Biochemist: A lone phenylalanine sits among the lysines and serines of this site on tropinesterase from Bacillota. The target sequence is: MYIQLNGQVIYYEKTGEGSPVILVHGNKESHKIFDVLIPELSKQHTVYALDSRGHGQSASSGEFHYTDMAEDIAAFIHALDLVKPAYYGFSDGGIIGLLAASKYPSLFCALAVSGANLTPSGLKSSLKFKIRMKYLKTKDPLLSMMLKEPRITKTDLSKITIPTLILAGSKDIVKKSETKRIAASIPDAVLQILPDETHSGYVVHSPKLFPLLDAFFSQHCY

The starting design, a 63-residue minibinder, is: GAAERLAMARPAAGEIAIVERDLRRSSDRESRAELQEDLGKLEFVYDGLTPAEQRYAQRELAK

The two are predicted to dock like this:
């Protein structure tokens, strides 16, 4: 399905019936990473899986900034008349969720994020090296965005007053100190560092997220 | 090849310098273990460079 948001044509999939849940993928991914999660989650929810601008089947024009992607989520919720959907974001989708919930504290009923960072220095240096090498080869502006953004402050995080679930793997590409700082800066946050999980292994083409999201959203979104 | 190794020399040295700085500032055992693992990955790349490529990287960082 296609919708025009903030001058961009955005693709999304709508699955199931029930209370609304929004899913947002990471850098250079699409809604397809949630292919195993969506069938489970859609048994009790209307699941909206968006392709962020510059990704998947969405438009690839204009500049790419996390703040513009966050405004797309707000515009999506307004255009569909959604009332306080639950939100889950993976990696870049987590950053987008933090920005949206900070700017619009009443936007979601609950926020869950995996593997998010507040600044580029929150990423492990070996990952930043890999991203820089890929950028030099491809000149992909989405890779440049990861090296320059986001810039989310403790003051920004303090505005997120809704129940929030902060996830990362113990073997994640985000520094554990960064994940802990995010959780500590959000007033109503629960932190879970998942033992032996990587950045993407419990998220991409995986059912492992389902029990975590089901429990958290059931507790806070009805 | 040599062009690829030279292209990664400055970025690898730069990230190593950042991790070494963070190690000097960190006293927490878990954080230090994480930084040491990250450093090891970067050093694997950097140690694959020639001495001349390593010297080039150090000169570029000094600018």
């Amino acid at each position: 399905m296609y919708i025009q948001l903030n001058g961009q044509v955005i693709y999304y999939e709508k699955t199931g019936e029930g209370s609304p849940v929004i899913l947002v993928h990471g850098n250079k991914e699409s809604h397809k990473i949630f292919d195993v999660l969506i069938p489970e989650l859609s048994k009790q929810h209307t699941v909206y899986a968006l392709d962020s601008r510059g990704h998947g089947q969405s438009a690839s024009s204009g500049e790419f900034h996390y703040t513009d992607m966050a405004e797309d989520i707000a515009a999506f919720i307004h255009a569909l008349d959604l009332v306080k959907p639950a939100y889950y974001g993976f990696s870049d989708g987590g950053i987008i969720g933090l920005l949206a919930a900070s700017k619009y504290p009443s936007l979601f009923c609950a926020l869950a994020v995996s593997g998010a960072n507040l600044t580029p220095s929150g990423l492990k240096s070996s990952l930043k090296f890999k991203i820089r090498m890929k950028y030099l080869k491809t000149k992909d502006p989405l890779l440049s965005m990861m090296l320059k953004e986001p810039r989310i402050t403790k003051t920004d995080l303090s505005k997120i007053t809704i129940p929030t679930l902060i996830l990362a793997g113990s073997k994640d590409i985000v520094k554990k100190s960064e994940t802990k700082r995010i959780a500590a800066s959000i007033p109503d946050a629960v932190l879970q560092i998942l033992p032996d999980e990587t950045h993407s292994g419990y998220v991409v083409h995986s059912p492992k997220l389902f029990p975590l999201l089901d429990a958290f959203f059931s507790q806070h979104c009805y | 090849g040599a062009a690829e190794r030279l292209a990664m020399a400055r970025p690898a040295a730069g990230e190593i310098a950042i991790v070494e700085r963070d190690l000097r500032r960190s006293s927490d055992r878990e954080s230090r273990a994480e930084l040491q693992e990250d450093l090891g990955k970067l050093e694997f790349v950097y140690d694959g460079l020639t001495p001349a490529e390593q010297r080039y990287a150090q000169r570029e960082l000094a600018k």

How do the two meet?

Structural biologist: Every structure and binding outcome here comes from computation, with no experiment behind it. That phenylalanine is the target's Phe129, and two binder helices lie against it: Met8, Pro11, Ala12 and Glu15 from the first, Leu42 and Val45 from the second. Acidic binder residues face the target's serines and lysines.

Biochemist: Take Glu15→Asp. The binder's glutamate hydrogen-bonds to target Ser125, forms a salt bridge with Lys128 and rests against Phe129. What happens?

Structural biologist: The variant ranks far lower. Asp15 still touches Phe129 and pairs with target Arg132, but loses Ser125 and Lys128. Other contacts go too, including the bridge from binder Asp22 to target Lys175. The shorter side chain probably cannot reach the original partners.

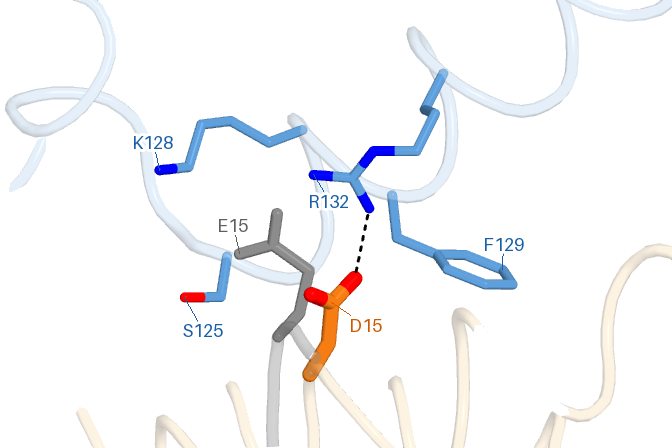
Glu15→Asp, with the old side chain gray, the new one orange, and target Ser125, Lys128, Phe129 and Arg132 blue. Only one of the repeated predictions is pictured each time, with dashes for its possible hydrogen bonds; the text counts only contacts that most of the models share.

Biochemist: And Glu15→Gln, facing those same partners?

Structural biologist: Predicted affinity is again much lower. Gln15 keeps the Ser125 hydrogen bond and the Phe129 contact but no longer engages Lys128. Together, these swaps suggest that the position needs both length and negative charge.

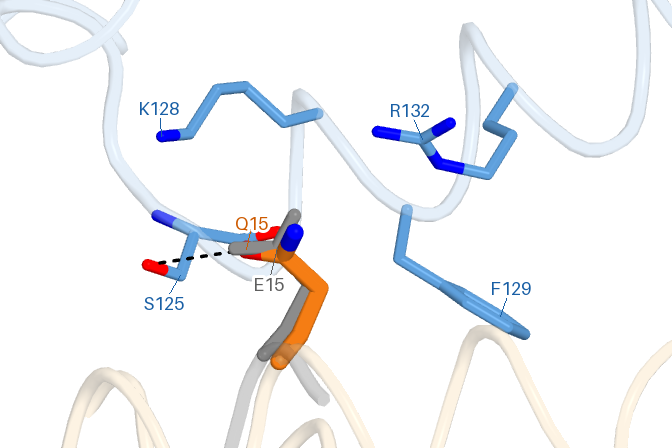
Glu15→Gln beside target Ser125, Lys128, Phe129 and Arg132.

Biochemist: In the second helix, binder Asp38 touches target Lys124 and hydrogen-bonds to the backbone of Ser125 and Ser126, plus the Ser126 side chain. What about Asp38→Ser?

Structural biologist: It ranks far below the start, and the binder cannot be placed reliably. Serine likely lacks the reach and charge that let the carboxylate hold those groups at once.

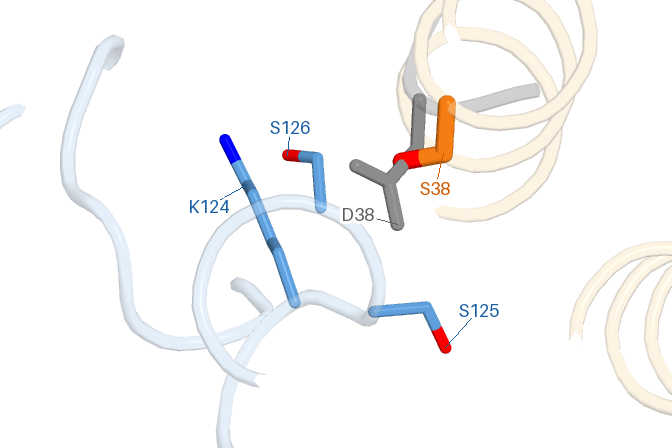
Asp38→Ser overlaid on the starting pose, with target Lys124, Ser125 and Ser126.

Biochemist: Back at the glutamate paired with target Lys128, how does Glu15→Arg fare?

Structural biologist: Predicted affinity falls sharply, and no trustworthy bound arrangement emerges. A positive side chain near the target's Lys128 and Arg132 would presumably be repelled.

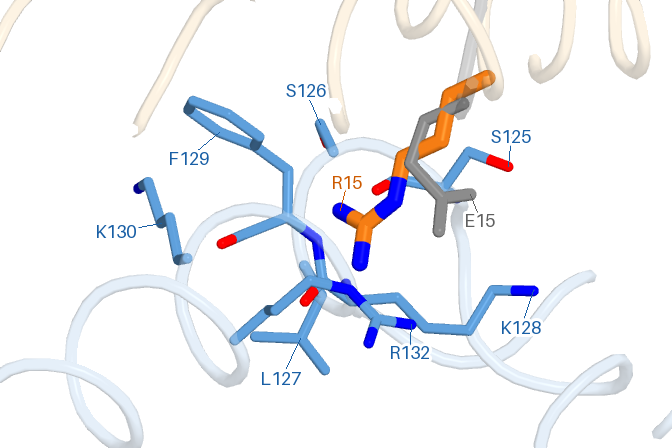
Glu15→Arg overlaid on the starting pose, near target Ser125, Lys128, Phe129 and Arg132.

Biochemist: Consider Pro11→Ser with Leu42→Arg. The proline touches target Phe129, Arg132 and Met133, and the leucine touches Ser125, Ser126 and Phe129.

Structural biologist: That pair ranks far lower, and its placement is uncertain. Both swaps put polar groups where nonpolar ones covered Phe129, which could explain the drop, but their effects cannot be separated.

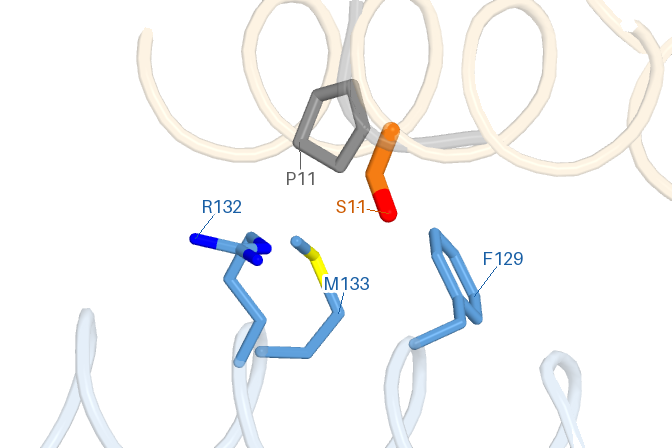
Pro11→Ser overlaid on the starting pose, with target Phe129, Arg132 and Met133.

Biochemist: What of Ala12→Ile with Glu34→Lys? The alanine meets target Phe129, while the glutamate lies against Lys124 and Lys175 and hydrogen-bonds to the Lys176 backbone.

Structural biologist: Much lower in rank, with no dependable complex to inspect. I suspect repulsion between the new lysine and the target's lysines, though the branched isoleucine may contribute.

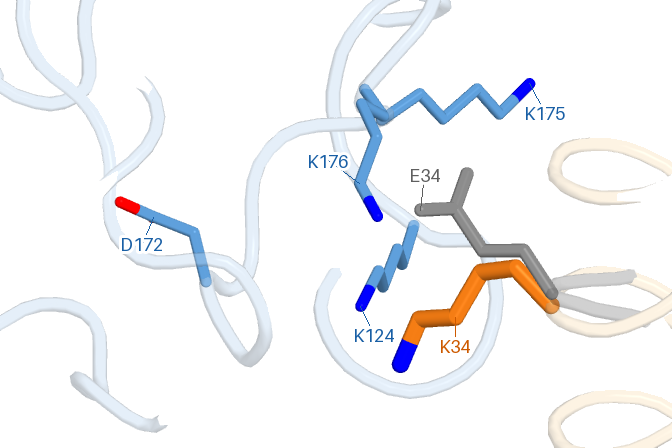
Glu34→Lys overlaid on the starting pose, with target Lys124, Asp172, Lys175 and Lys176.

Biochemist: And Pro11→Met with Ala12→Thr, replacing neighbours that both touch target Phe129?

Structural biologist: Predicted affinity is lower, so the starting design remains the parent. Both new residues contact Phe129, and Met11 keeps target Arg132 while trading Met133 for Leu136. That shift, or threonine's hydroxyl near the aromatic ring, might be the cost, but the contacts don't settle it.

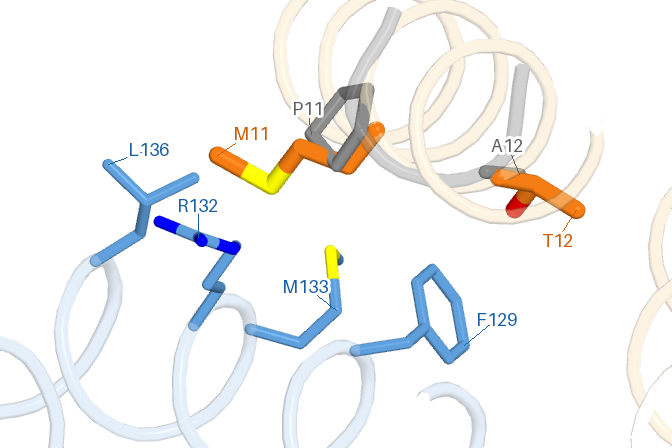
Pro11→Met and Ala12→Thr beside target Phe129, Arg132, Met133 and Leu136.

Biochemist: How about Asp22→Glu with Ser31→Asp? In the first helix, Asp22 pairs with target Lys175. In the second, Ser31 has no consistent partner.

Structural biologist: This variant ranks higher and becomes the parent, so both swaps carry forward. Glu22 keeps the Lys175 salt bridge, and Asp31 just grazes target Ser177. The longer side chain may bridge more comfortably, or extra negative charge may suit this lysine-rich patch. Neither swap can take the credit alone.

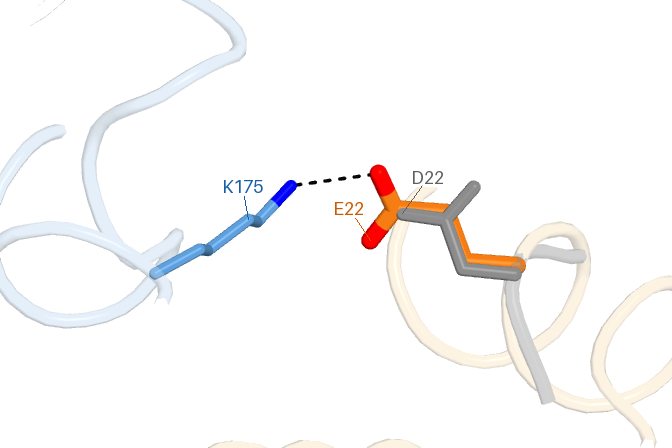
Asp22→Glu beside target Lys175.

Biochemist: On that parent, what do Ala9→Val in the first helix and Arg29→Pro in the second do? Neither old residue keeps contact with the target.

Structural biologist: The variant ranks far lower. The new residues make no lasting contact either, and binder Pro11 loses touch with target Arg132. The contacts explain little here. Proline, lacking a backbone amide hydrogen, could disturb the second helix, and valine is a poorer helix former than alanine.

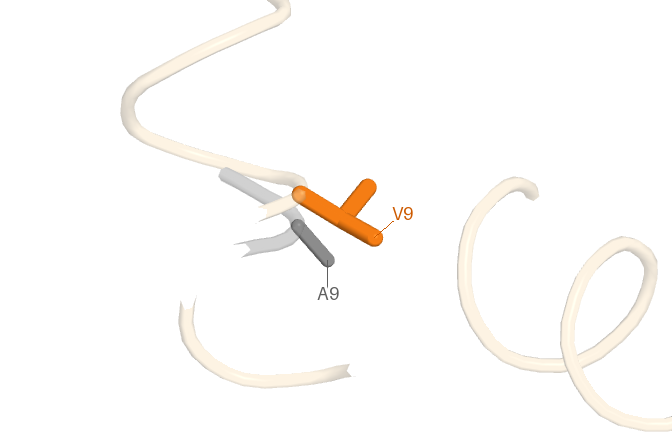
Ala9→Val, with no target residue near enough to draw.

Biochemist: Take Glu15→Gln with Glu30→Ala. In this parent, Glu15 bridges to both target Lys128 and Arg132, and Glu30, in the second helix, to Lys176 and Lys180.

Structural biologist: Predicted affinity is far lower, and the binder finds no convincing position. Losing charge at separate parts of the interface is the likely cause. Gln15 was already costly alone, so the alanine's share is unknown.

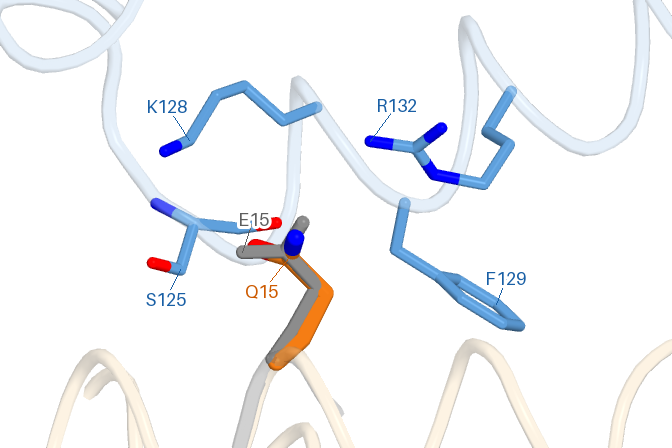
Glu15→Gln overlaid on the parent's pose, with target Ser125, Lys128, Phe129 and Arg132.

Biochemist: Binder Val19, in the first helix, only brushes target Ser125. What does Val19→Tyr give?

Structural biologist: A much lower rank, without a reliable picture of the complex. There may be too little room for a large ring near Ser125, where the binder's Glu15 and Asp38 make their hydrogen bonds.

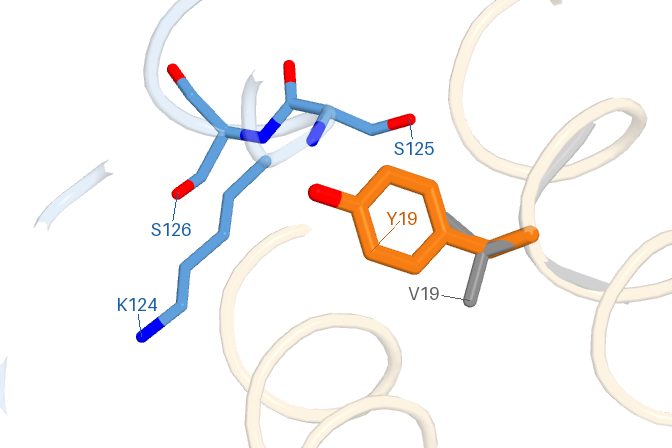
Val19→Tyr overlaid on the parent's pose, with target Lys124, Ser125 and Ser126.

Biochemist: What does Glu15→Arg do on this parent, where the glutamate pairs with target Lys128 and Arg132?

Structural biologist: It ranks far lower here too, and the binding geometry is unresolved. The same charge repulsion probably applies, despite the binder's added acid at position 31.

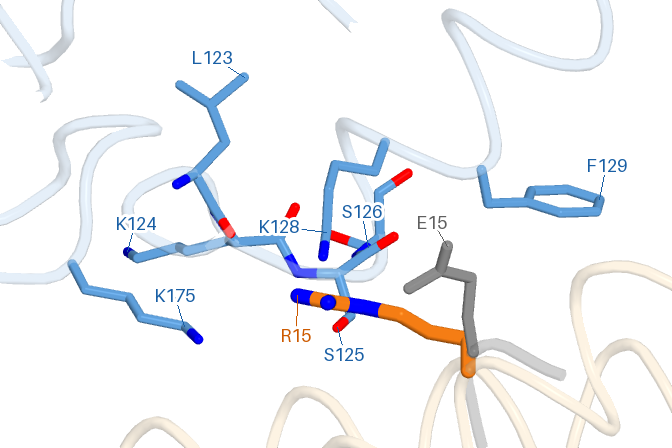
Glu15→Arg overlaid on the parent's pose, near target Lys124, Ser125, Lys128 and Phe129.

Biochemist: And Ala12→Leu alone, where the alanine rests on target Phe129?

Structural biologist: Predicted affinity is essentially unchanged, and the parent keeps its alanine. Leu12 touches Phe129 and gains no other partner. The position seems to accept this larger nonpolar side chain without profiting from it.

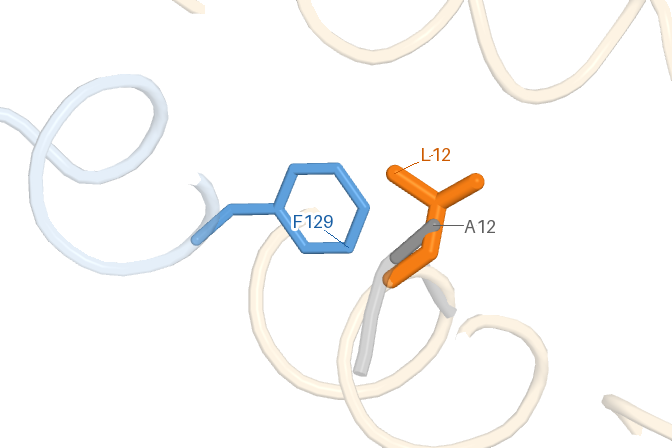
Ala12→Leu beside target Phe129.

Biochemist: How does Ala7→Val with Glu22→Tyr compare? The alanine, in the first helix, skims target Met133 and Leu136, and the glutamate pairs with Lys175.

Structural biologist: It ranks far beneath the parent, with no clear docking arrangement. Tyrosine cannot supply that salt bridge, which is a plausible cause, although valine might also strain the helix.

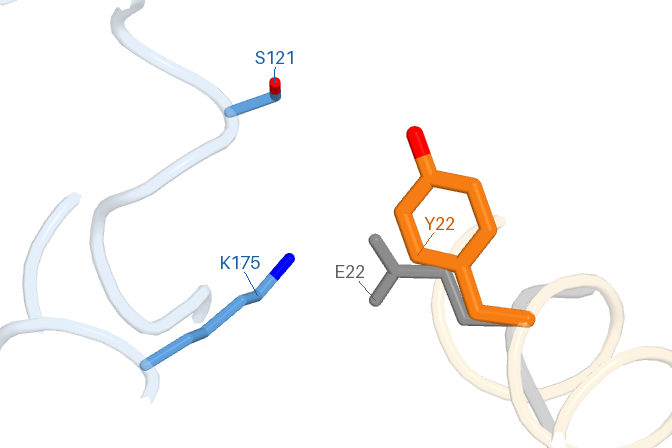
Glu22→Tyr overlaid on the parent's pose, with target Ser121 and Lys175.

Biochemist: What about Glu30→Val with Asp38→Asn? The glutamate bridges to target Lys176 and Lys180, and the aspartate hydrogen-bonds to Ser125 and Ser126.

Structural biologist: Predicted affinity is much lower, and the new contacts cannot be read with confidence. Both swaps remove a negative charge, and asparagine replaces an accepting oxygen with a donor, probably a poor match for backbone amides. Either change could be responsible.

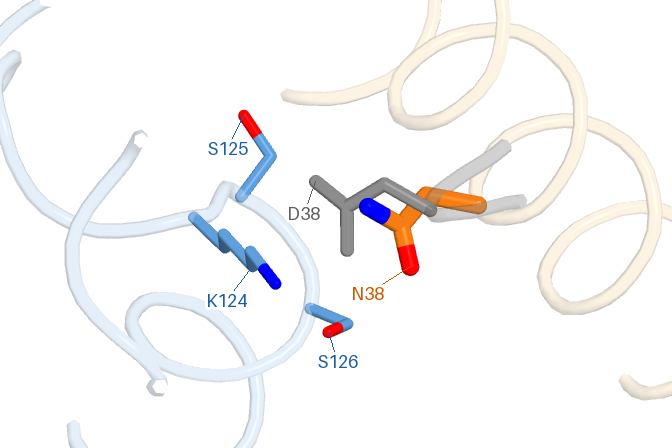
Asp38→Asn overlaid on the parent's pose, with target Lys124, Ser125 and Ser126.

Biochemist: And Pro11→Phe, where the proline lies against target Phe129, Arg132 and Met133?

Structural biologist: That variant ranks higher and becomes the parent. Phe11 touches the same residues, so its broad ring may simply cover them better. Removing a proline could also steady the helix, though the serine and methionine variants removed it too and ranked lower, each with a second swap present.

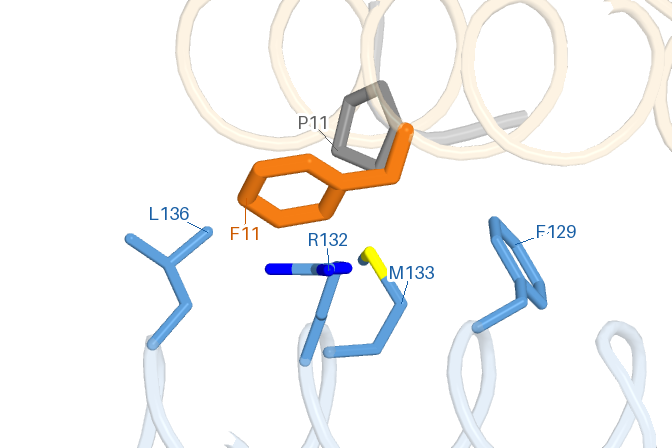
Pro11→Phe beside target Phe129, Arg132, Met133 and Leu136.

Biochemist: Which design comes out best overall?

Structural biologist: The one carrying Pro11→Phe, Asp22→Glu and Ser31→Asp. It ranks far higher than the start, and its interface is predicted with confidence. Its sequence is: GAAERLAMARFAAGEIAIVERELRRSSDREDRAELQEDLGKLEFVYDGLTPAEQRYAQRELAK

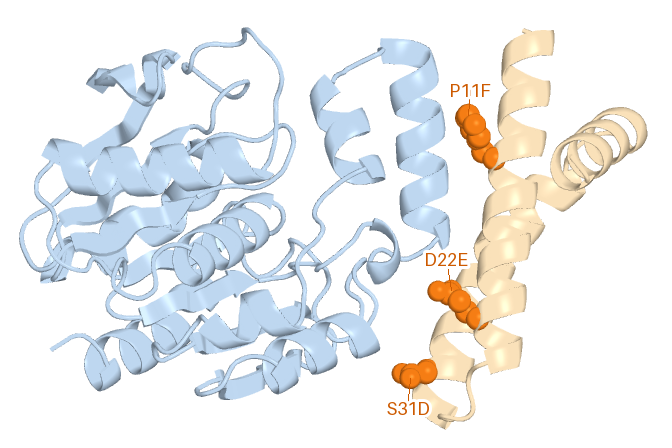
The whole final complex, with the target pale blue, the binder pale orange, and side chains that differ from the start as orange spheres.

Biochemist: So what does this target want from a binder?

Structural biologist: The predictions favor nonpolar cover for target Phe129, with acids facing the surrounding basic residues. On the binder, that means phenylalanine at 11 and either alanine or leucine at 12. Met8, Leu42 and Val45 complete the cover, though none is varied alone.

The clearest preferences are glutamate at 15, with the reach and charge for target Ser125 and Lys128, and aspartate at 38, for the backbone of Ser125 and Ser126. The best design also pairs binder Glu4 with target Lys137, Glu22 with Lys175, Glu30 with Lys176 and Lys180, and Glu34 with Lys124, although their individual worth is less certain.

The predictions argue against shortening, neutralizing or reversing the charge of binder Glu15, putting serine at 38, or placing tyrosine at 19. More tentatively, from paired swaps, they disfavor removing other interface acids, adding polar side chains to the nonpolar cover, and introducing poor helix formers, even away from the interface.